Nanobody variants against 30S ribosomal protein S30

The target was 30S ribosomal protein S30 from Cellvibrionaceae, possibly a single domain of it: MRSPNAIVYRDIDASQALNHTIHRKLDKLNRFCDQINSSRVVLGTPHQHSNKGKLFRAQIELGIKGQPVILHQDNASLHIAVRDLFKAAERKLKEVSGKRADHGHEKPQLDLGEDLH

The starting nanobody, numbered sequentially along its chain, was: EVQLVESGGGLVQPGGSLRLSCAASRFTFSSFYMYWVRQAPGKGLEWVSEINRDGSTTKYPDSVKGRFTISRDNAKNTLYLQMNSLRPEDTAVYYCAALYIYPGPRETLYIYYRGQGTLVTVSS

Folding the sequences together gives this model.
Amino acid sequence: MRSPNAIVYRDIDASQALNHTIHRKLDKLNRFCDQINSSRVVLGTPHQHSNKGKLFRAQIELGIKGQPVILHQDNASLHIAVRDLFKAAERKLKEVSGKRADHGHEKPQLDLGEDLH
Amino acid sequence: EVQLVESGGGLVQPGGSLRLSCAASRFTFSSFYMYWVRQAPGKGLEWVSEINRDGSTTKYPDSVKGRFTISRDNAKNTLYLQMNSLRPEDTAVYYCAALYIYPGPRETLYIYYRGQGTLVTVSS
Repeated sequence: MRSPNAIVYRDIDASQALNHTIHRKLDKLNRFCDQINSSRVVLGTPHQHSNKGKLFRAQIELGIKGQPVILHQDNASLHIAVRDLFKAAERKLKEVSGKRADHGHEKPQLDLGEDLH
Repeated sequence: EVQLVESGGGLVQPGGSLRLSCAASRFTFSSFYMYWVRQAPGKGLEWVSEINRDGSTTKYPDSVKGRFTISRDNAKNTLYLQMNSLRPEDTAVYYCAALYIYPGPRETLYIYYRGQGTLVTVSS
């Protein structure tokens, strides 16, 4: 077992309620994809001019065997950025695991789990 | 890389006792808050116990208070859960979990690790 989950608050106040939300959403992702070795969620601000008001950035890096997944979402609400980030992560994980199925085959591609341990 | 390995699960009759262990390696065990969490069939994760870094403070939800005791041995890098007066509703996979908080001037980092779990079945 090695599924470290890191949450980083950069230049913004930490929130235990948001930490709990992030952990629940990470648990859901792990049920989708058992190949996630690590996760890192970074919560902060995009470094841009703020003529459109303050934005928050939620970023996730998922350490997956063979290829990492890195996504971000920006929003005026940090909670919405996190929600949208995890929705995008779910779609991305389905896309990565399902690409061979999209090539015209309905048969499930059972990954035999070459590393069953 | 961090390792947390639970052991001591099994089948036990209601009213019985079990002691779970969690062997920790490849990190500074004494710097982490430690937890037991459980997942009953078809349910989400439930927090079961918390112990601070030196073991001086422990916390329990009402569902297990008085029956379960968390402890740690920092010299042996081992976390324990003594479960007494077990009930069928205590049936679950029990996980060892670790939390490190790394405060910094511009960042606060929370690092969580969880083991693979050990099954406890309480049935007559």

All structures were computed rather than measured, so every effect on binding is a prediction.

The first trial introduced p.Ile111Leu and p.Tyr112Trp into the nanobody's CDR3 loop. The original residues had no assignable contacts, since the starting design could not be placed reliably. The variant outperformed it in silico and became the working design. Leu111 rested against target Pro4 and Ala6, while Trp112 made a backbone hydrogen bond with target Asn5 and both touched and hydrogen-bonded to target His23. Better packing probably helped, though neither mutation could be credited alone.

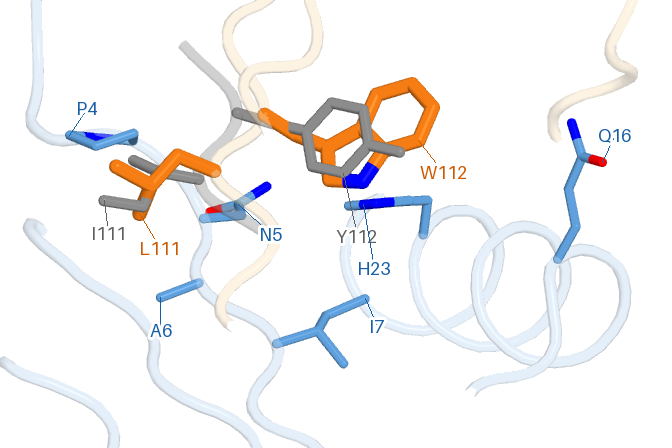
Mutations p.Ile111Leu and p.Tyr112Trp, with old side chains gray, new ones orange, and target residues including Pro4, Ala6 and His23 blue. The close-ups each come from a single predicted structure, whose polar contacts are dashed; the description keeps to bonds found in a majority of the models.

The second trial combined p.Arg106Lys with p.Leu111Ser. Arg106 had held target Asp11 through a salt bridge, packing and a backbone hydrogen bond, and Leu111 had covered target Pro4 and Ala6. The pair scored far below the working design, with no dependable binding mode. Lysine kept the charge, so arginine's shape, leucine's nonpolar bulk or both may have mattered.

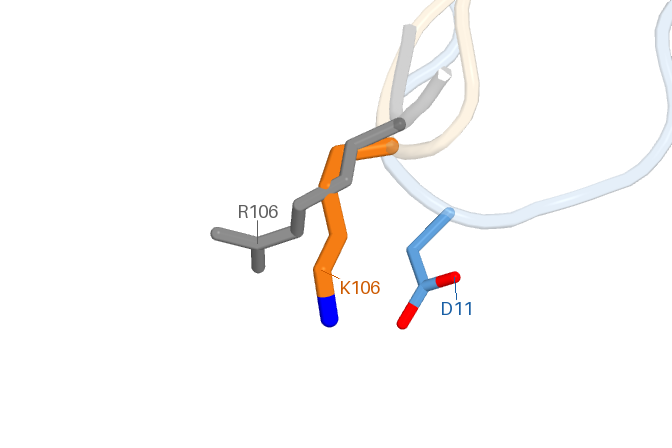
Mutation p.Arg106Lys beside target Asp11.

In the third trial, p.Glu50Arg changed a CDR2 residue with no consistent target contact, and p.Leu111Phe changed the leucine against target Pro4 and Ala6. The modelled interaction became much weaker, and its geometry uncertain. The ring may have fitted that patch poorly, although an indirect effect of the charge reversal was also possible.

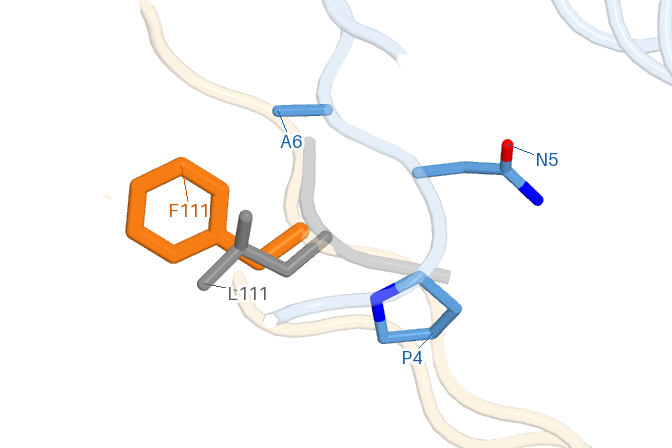
Mutation p.Leu111Phe with target Pro4, Asn5 and Ala6.

The fourth trial tested p.Trp112Leu alone, replacing the residue hydrogen-bonded to target Asn5 and His23. It was expected to enhance affinity greatly and entered the working design. Leu112 kept the backbone bond to Asn5 and the packing against His23, but lost the hydrogen bond to that histidine. A smaller, wholly nonpolar side chain apparently suited the site better.

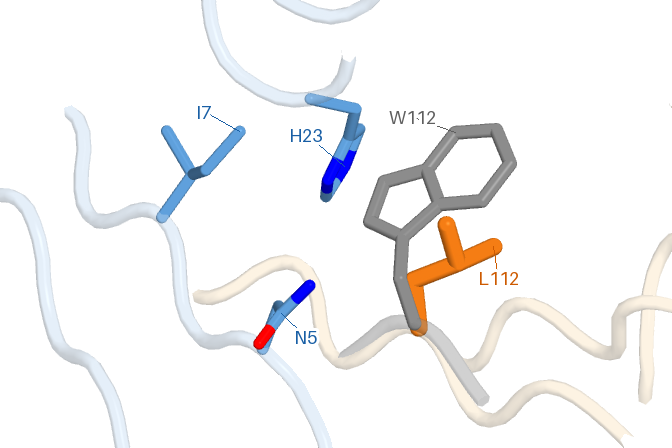
Mutation p.Trp112Leu among target Asn5, Ile7 and His23.

Next came p.Glu107Lys with p.Thr108Leu. Glu107 had lain against target Val8 and Arg10, forming a salt bridge with the latter, and Thr108 had shared a backbone hydrogen bond with target Tyr9. The variant underperformed severely in silico and could not be positioned with confidence. Lysine would plausibly repel Arg10, though the leucine may have contributed.

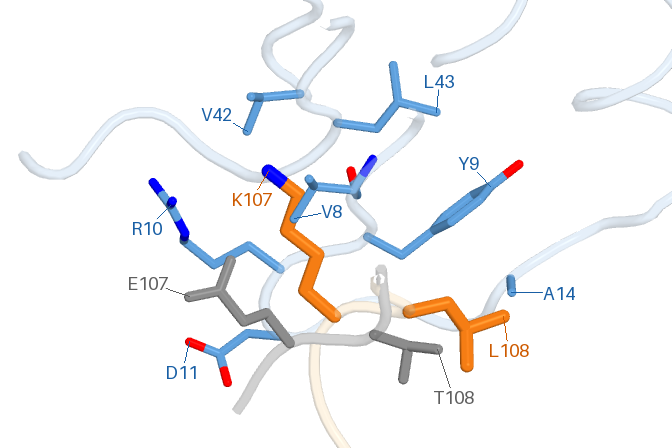
Mutations p.Glu107Lys and p.Thr108Leu, overlaid on the working design's pose near target Val8, Tyr9 and Arg10.

The sixth trial paired p.Arg106His with p.Thr108Val, altering the partners of target Asp11 and Tyr9. It scored far below the working design and gave no trustworthy complex. Histidine, shorter than arginine and mostly uncharged, probably could not maintain the salt bridge.

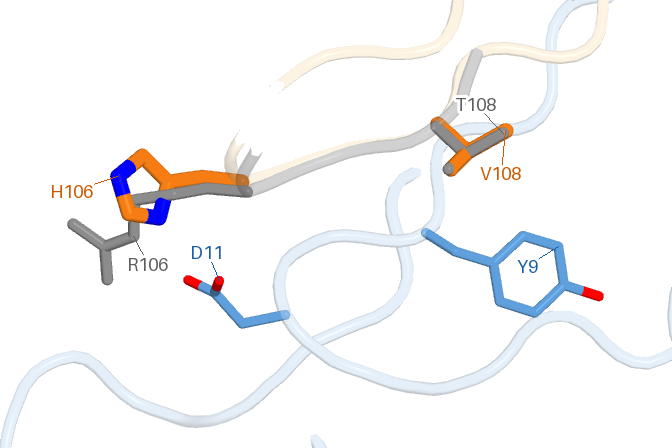
Mutations p.Arg106His and p.Thr108Val with target Tyr9 and Asp11.

Mutations p.Glu107Trp and p.Leu112Thr then replaced the glutamate paired with target Arg10 and the leucine against target His23. Together they were expected to reduce affinity sharply. No new contacts could be assigned, but losing either a complementary charge or a nonpolar surface could have been responsible.

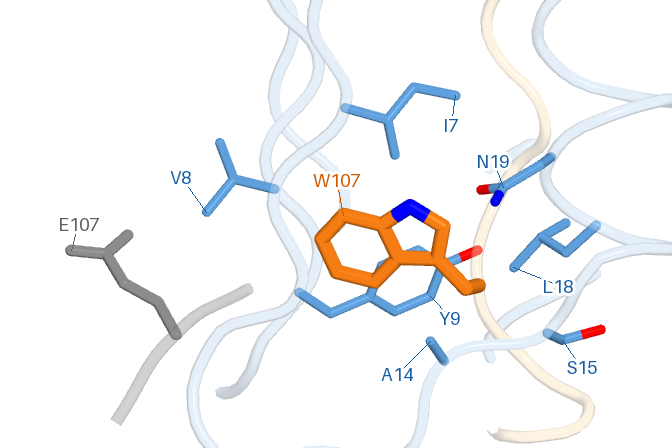
Mutation p.Glu107Trp, superimposed on the working design's pose, with target Ile7, Val8 and Tyr9.

The eighth trial applied p.Arg106Met and p.Glu107Gln to the residues that formed salt bridges with target Asp11 and Arg10. The modelled interaction grew far weaker, and no reliable arrangement emerged. Both replacements were long but neutral, which suggested that charge mattered at one or both positions.

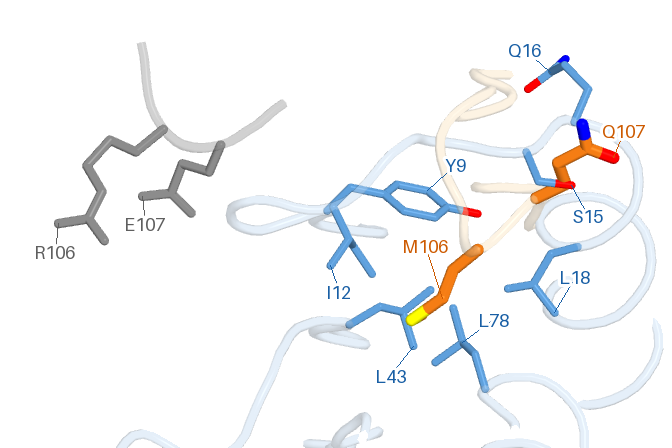
Mutations p.Arg106Met and p.Glu107Gln, laid onto the working design's pose, with target Tyr9, Ile12 and Gln16.

In the ninth trial, p.Tyr110Asn accompanied p.Leu111Val. Tyr110 had made a backbone hydrogen bond with target Ile7 and leaned on target Tyr9 and Ala14, while Leu111 had met target Pro4 and Ala6. The variant underperformed by a wide margin in silico, and its placement was unresolved. The shorter side chains may have left these patches poorly covered.

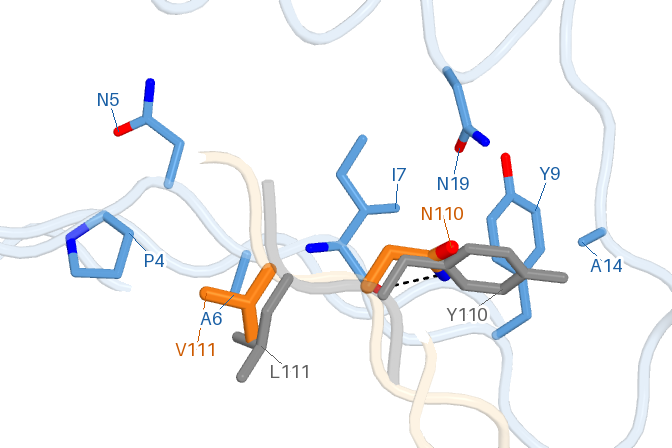
Mutations p.Tyr110Asn and p.Leu111Val with target Pro4, Ala6, Tyr9 and Ala14.

The tenth trial made p.Thr108Ile and p.Tyr110Met, at residues whose backbones had bonded to target Tyr9 and Ile7. This combination scored far below the working design and lacked a credible binding geometry. Flexible methionine may have been a poor substitute for a flat ring, or isoleucine too bulky.

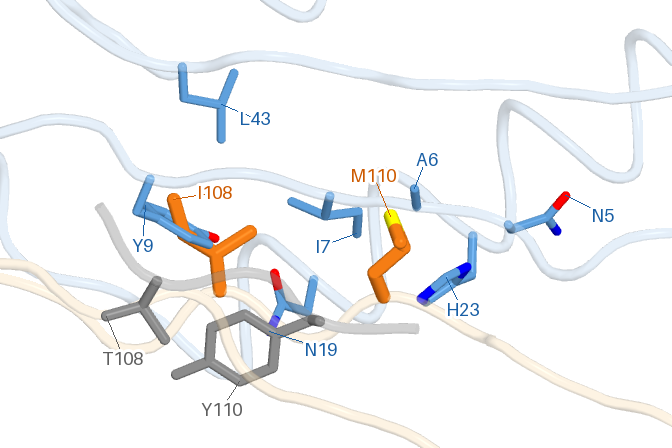
Mutations p.Thr108Ile and p.Tyr110Met, overlaid on the working design's pose, with target Ile7, Tyr9 and Asn19.

With p.Glu107Ile and p.Thr108Leu, the eleventh trial returned to the partners of target Arg10 and Tyr9. The mutations were expected to reduce affinity greatly, and left the interface undefined. Loss of the salt bridge was a likely cause, but Leu108, shared with the fifth trial, could not be excluded.

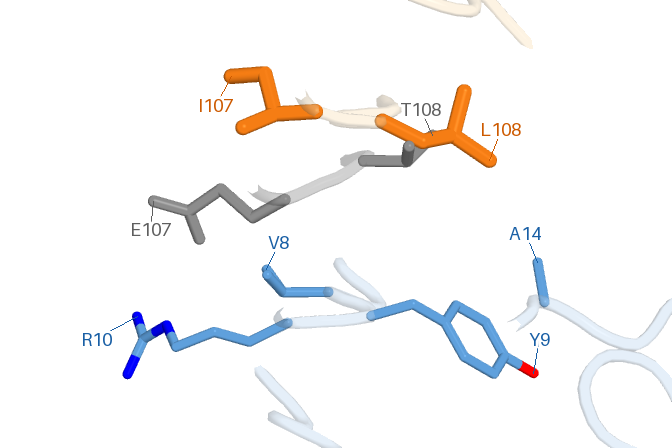
Mutations p.Glu107Ile and p.Thr108Leu, set on the working design's pose beside target Val8, Tyr9 and Arg10.

The twelfth trial joined p.Leu109Glu to p.Leu112Tyr. Leu109 had only grazed target Ala6, Ile7, Val8 and Arg40, and Leu112 had engaged target Asn5 and His23. The modelled interaction became much weaker. Glu109 lay against target Val8 and gained a salt bridge with Arg40, and Tyr112 kept leucine's contacts, but nanobody framework residue Trp47 lost its packing against target His23. Disturbance around that histidine may have outweighed the new bridge.

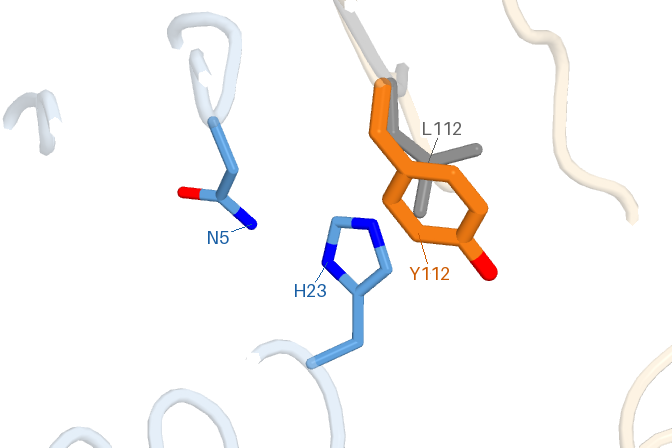
Mutation p.Leu112Tyr with target Asn5 and His23.

The thirteenth trial brought p.Thr108Val and p.Leu111Met to the residues meeting target Tyr9 and the Pro4 and Ala6 patch. It scored about level with the working design and was not carried forward. Both replacements preserved the earlier contacts, and nanobody Leu109 settled against target Ala6. Valine resembles threonine in shape and methionine resembles leucine in bulk, which probably explained the tolerance. It also pointed to His106 as the likelier liability in the sixth trial.

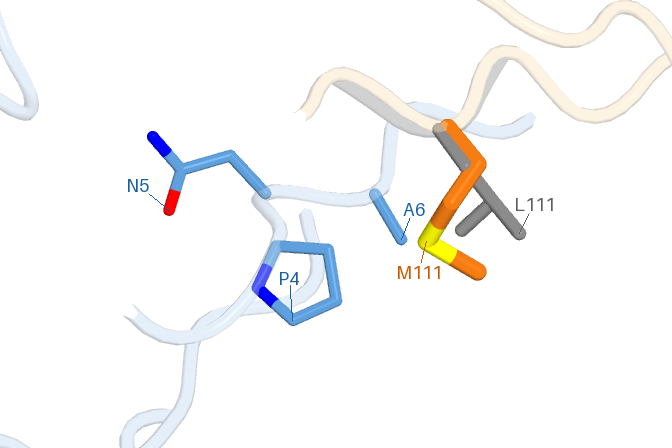
Mutation p.Leu111Met beside target Pro4, Asn5 and Ala6.

In the fourteenth trial, p.Leu109Glu and p.Leu112Phe replaced the leucines near target Arg40 and His23. The variant outperformed the working design in silico and took its place. Glu109 again contacted target Val8 and bridged to Arg40, while Phe112 retained the contacts with target Asn5 and His23. Only a hydroxyl at position 112 separated this variant from that of the twelfth trial, implying that the group was poorly accommodated. The gain itself could not be assigned to either mutation alone.

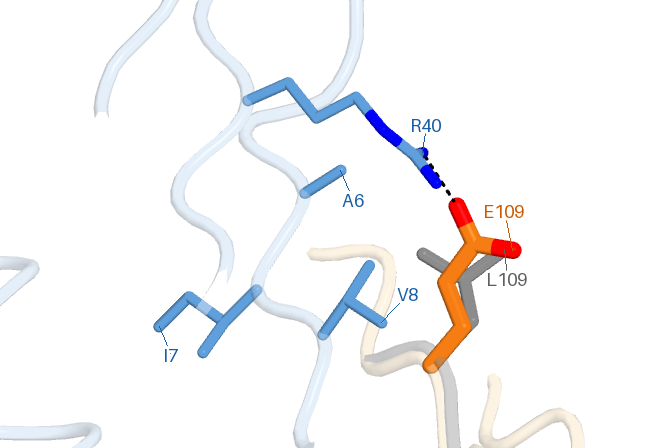
Mutation p.Leu109Glu with target Ala6, Ile7, Val8 and Arg40.

The fifteenth trial combined p.Arg106Leu and p.Tyr110Phe, changing the partner of target Asp11 and the ring against target Tyr9 and Ala14. It scored far below the working design, with no convincing orientation. Leucine could not form the salt bridge, the likeliest explanation, although tyrosine's hydroxyl was never tested separately.

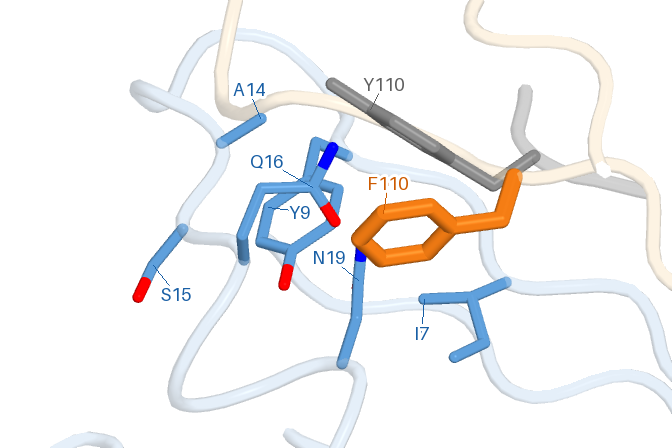
Mutation p.Tyr110Phe, superimposed on the working design's pose, with target Ile7, Tyr9 and Ala14.

The best design overall came from the fourteenth trial. It carried p.Leu109Glu, p.Ile111Leu and p.Tyr112Phe relative to the start, which it far outperformed in silico: EVQLVESGGGLVQPGGSLRLSCAASRFTFSSFYMYWVRQAPGKGLEWVSEINRDGSTTKYPDSVKGRFTISRDNAKNTLYLQMNSLRPEDTAVYYCAALYIYPGPRETEYLFYRGQGTLVTVSS

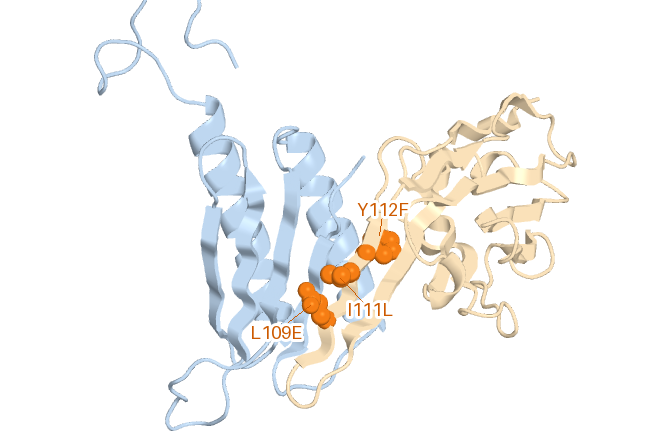
The whole final complex, with the target pale blue, the nanobody pale orange and side chains that differ from the start as orange spheres.

The predictions favored a CDR3 running like an added strand beside target residues 5 to 11, with backbone hydrogen bonds from nanobody positions 106, 108, 110 and 112. They favored complementary charges along it, with Arg106, Glu107 and Glu109 facing target Asp11, Arg10 and Arg40. The preferred side chains elsewhere were threonine or valine at 108, tyrosine at 110, leucine or methionine at 111, and nonpolar phenylalanine or leucine at 112. Unvaried residues completed the modelled interface: nanobody Tyr113 touched target Pro4, and framework Gln39, Leu45, Trp47 and Arg114 met the target helix bearing His20, His23, Arg24 and Asp27. The predictions disfavored tyrosine or tryptophan at 112 and, less certainly because those mutations came in pairs, replacement of Arg106, Glu107 or Tyr110, larger residues at 108, and small or aromatic ones at 111.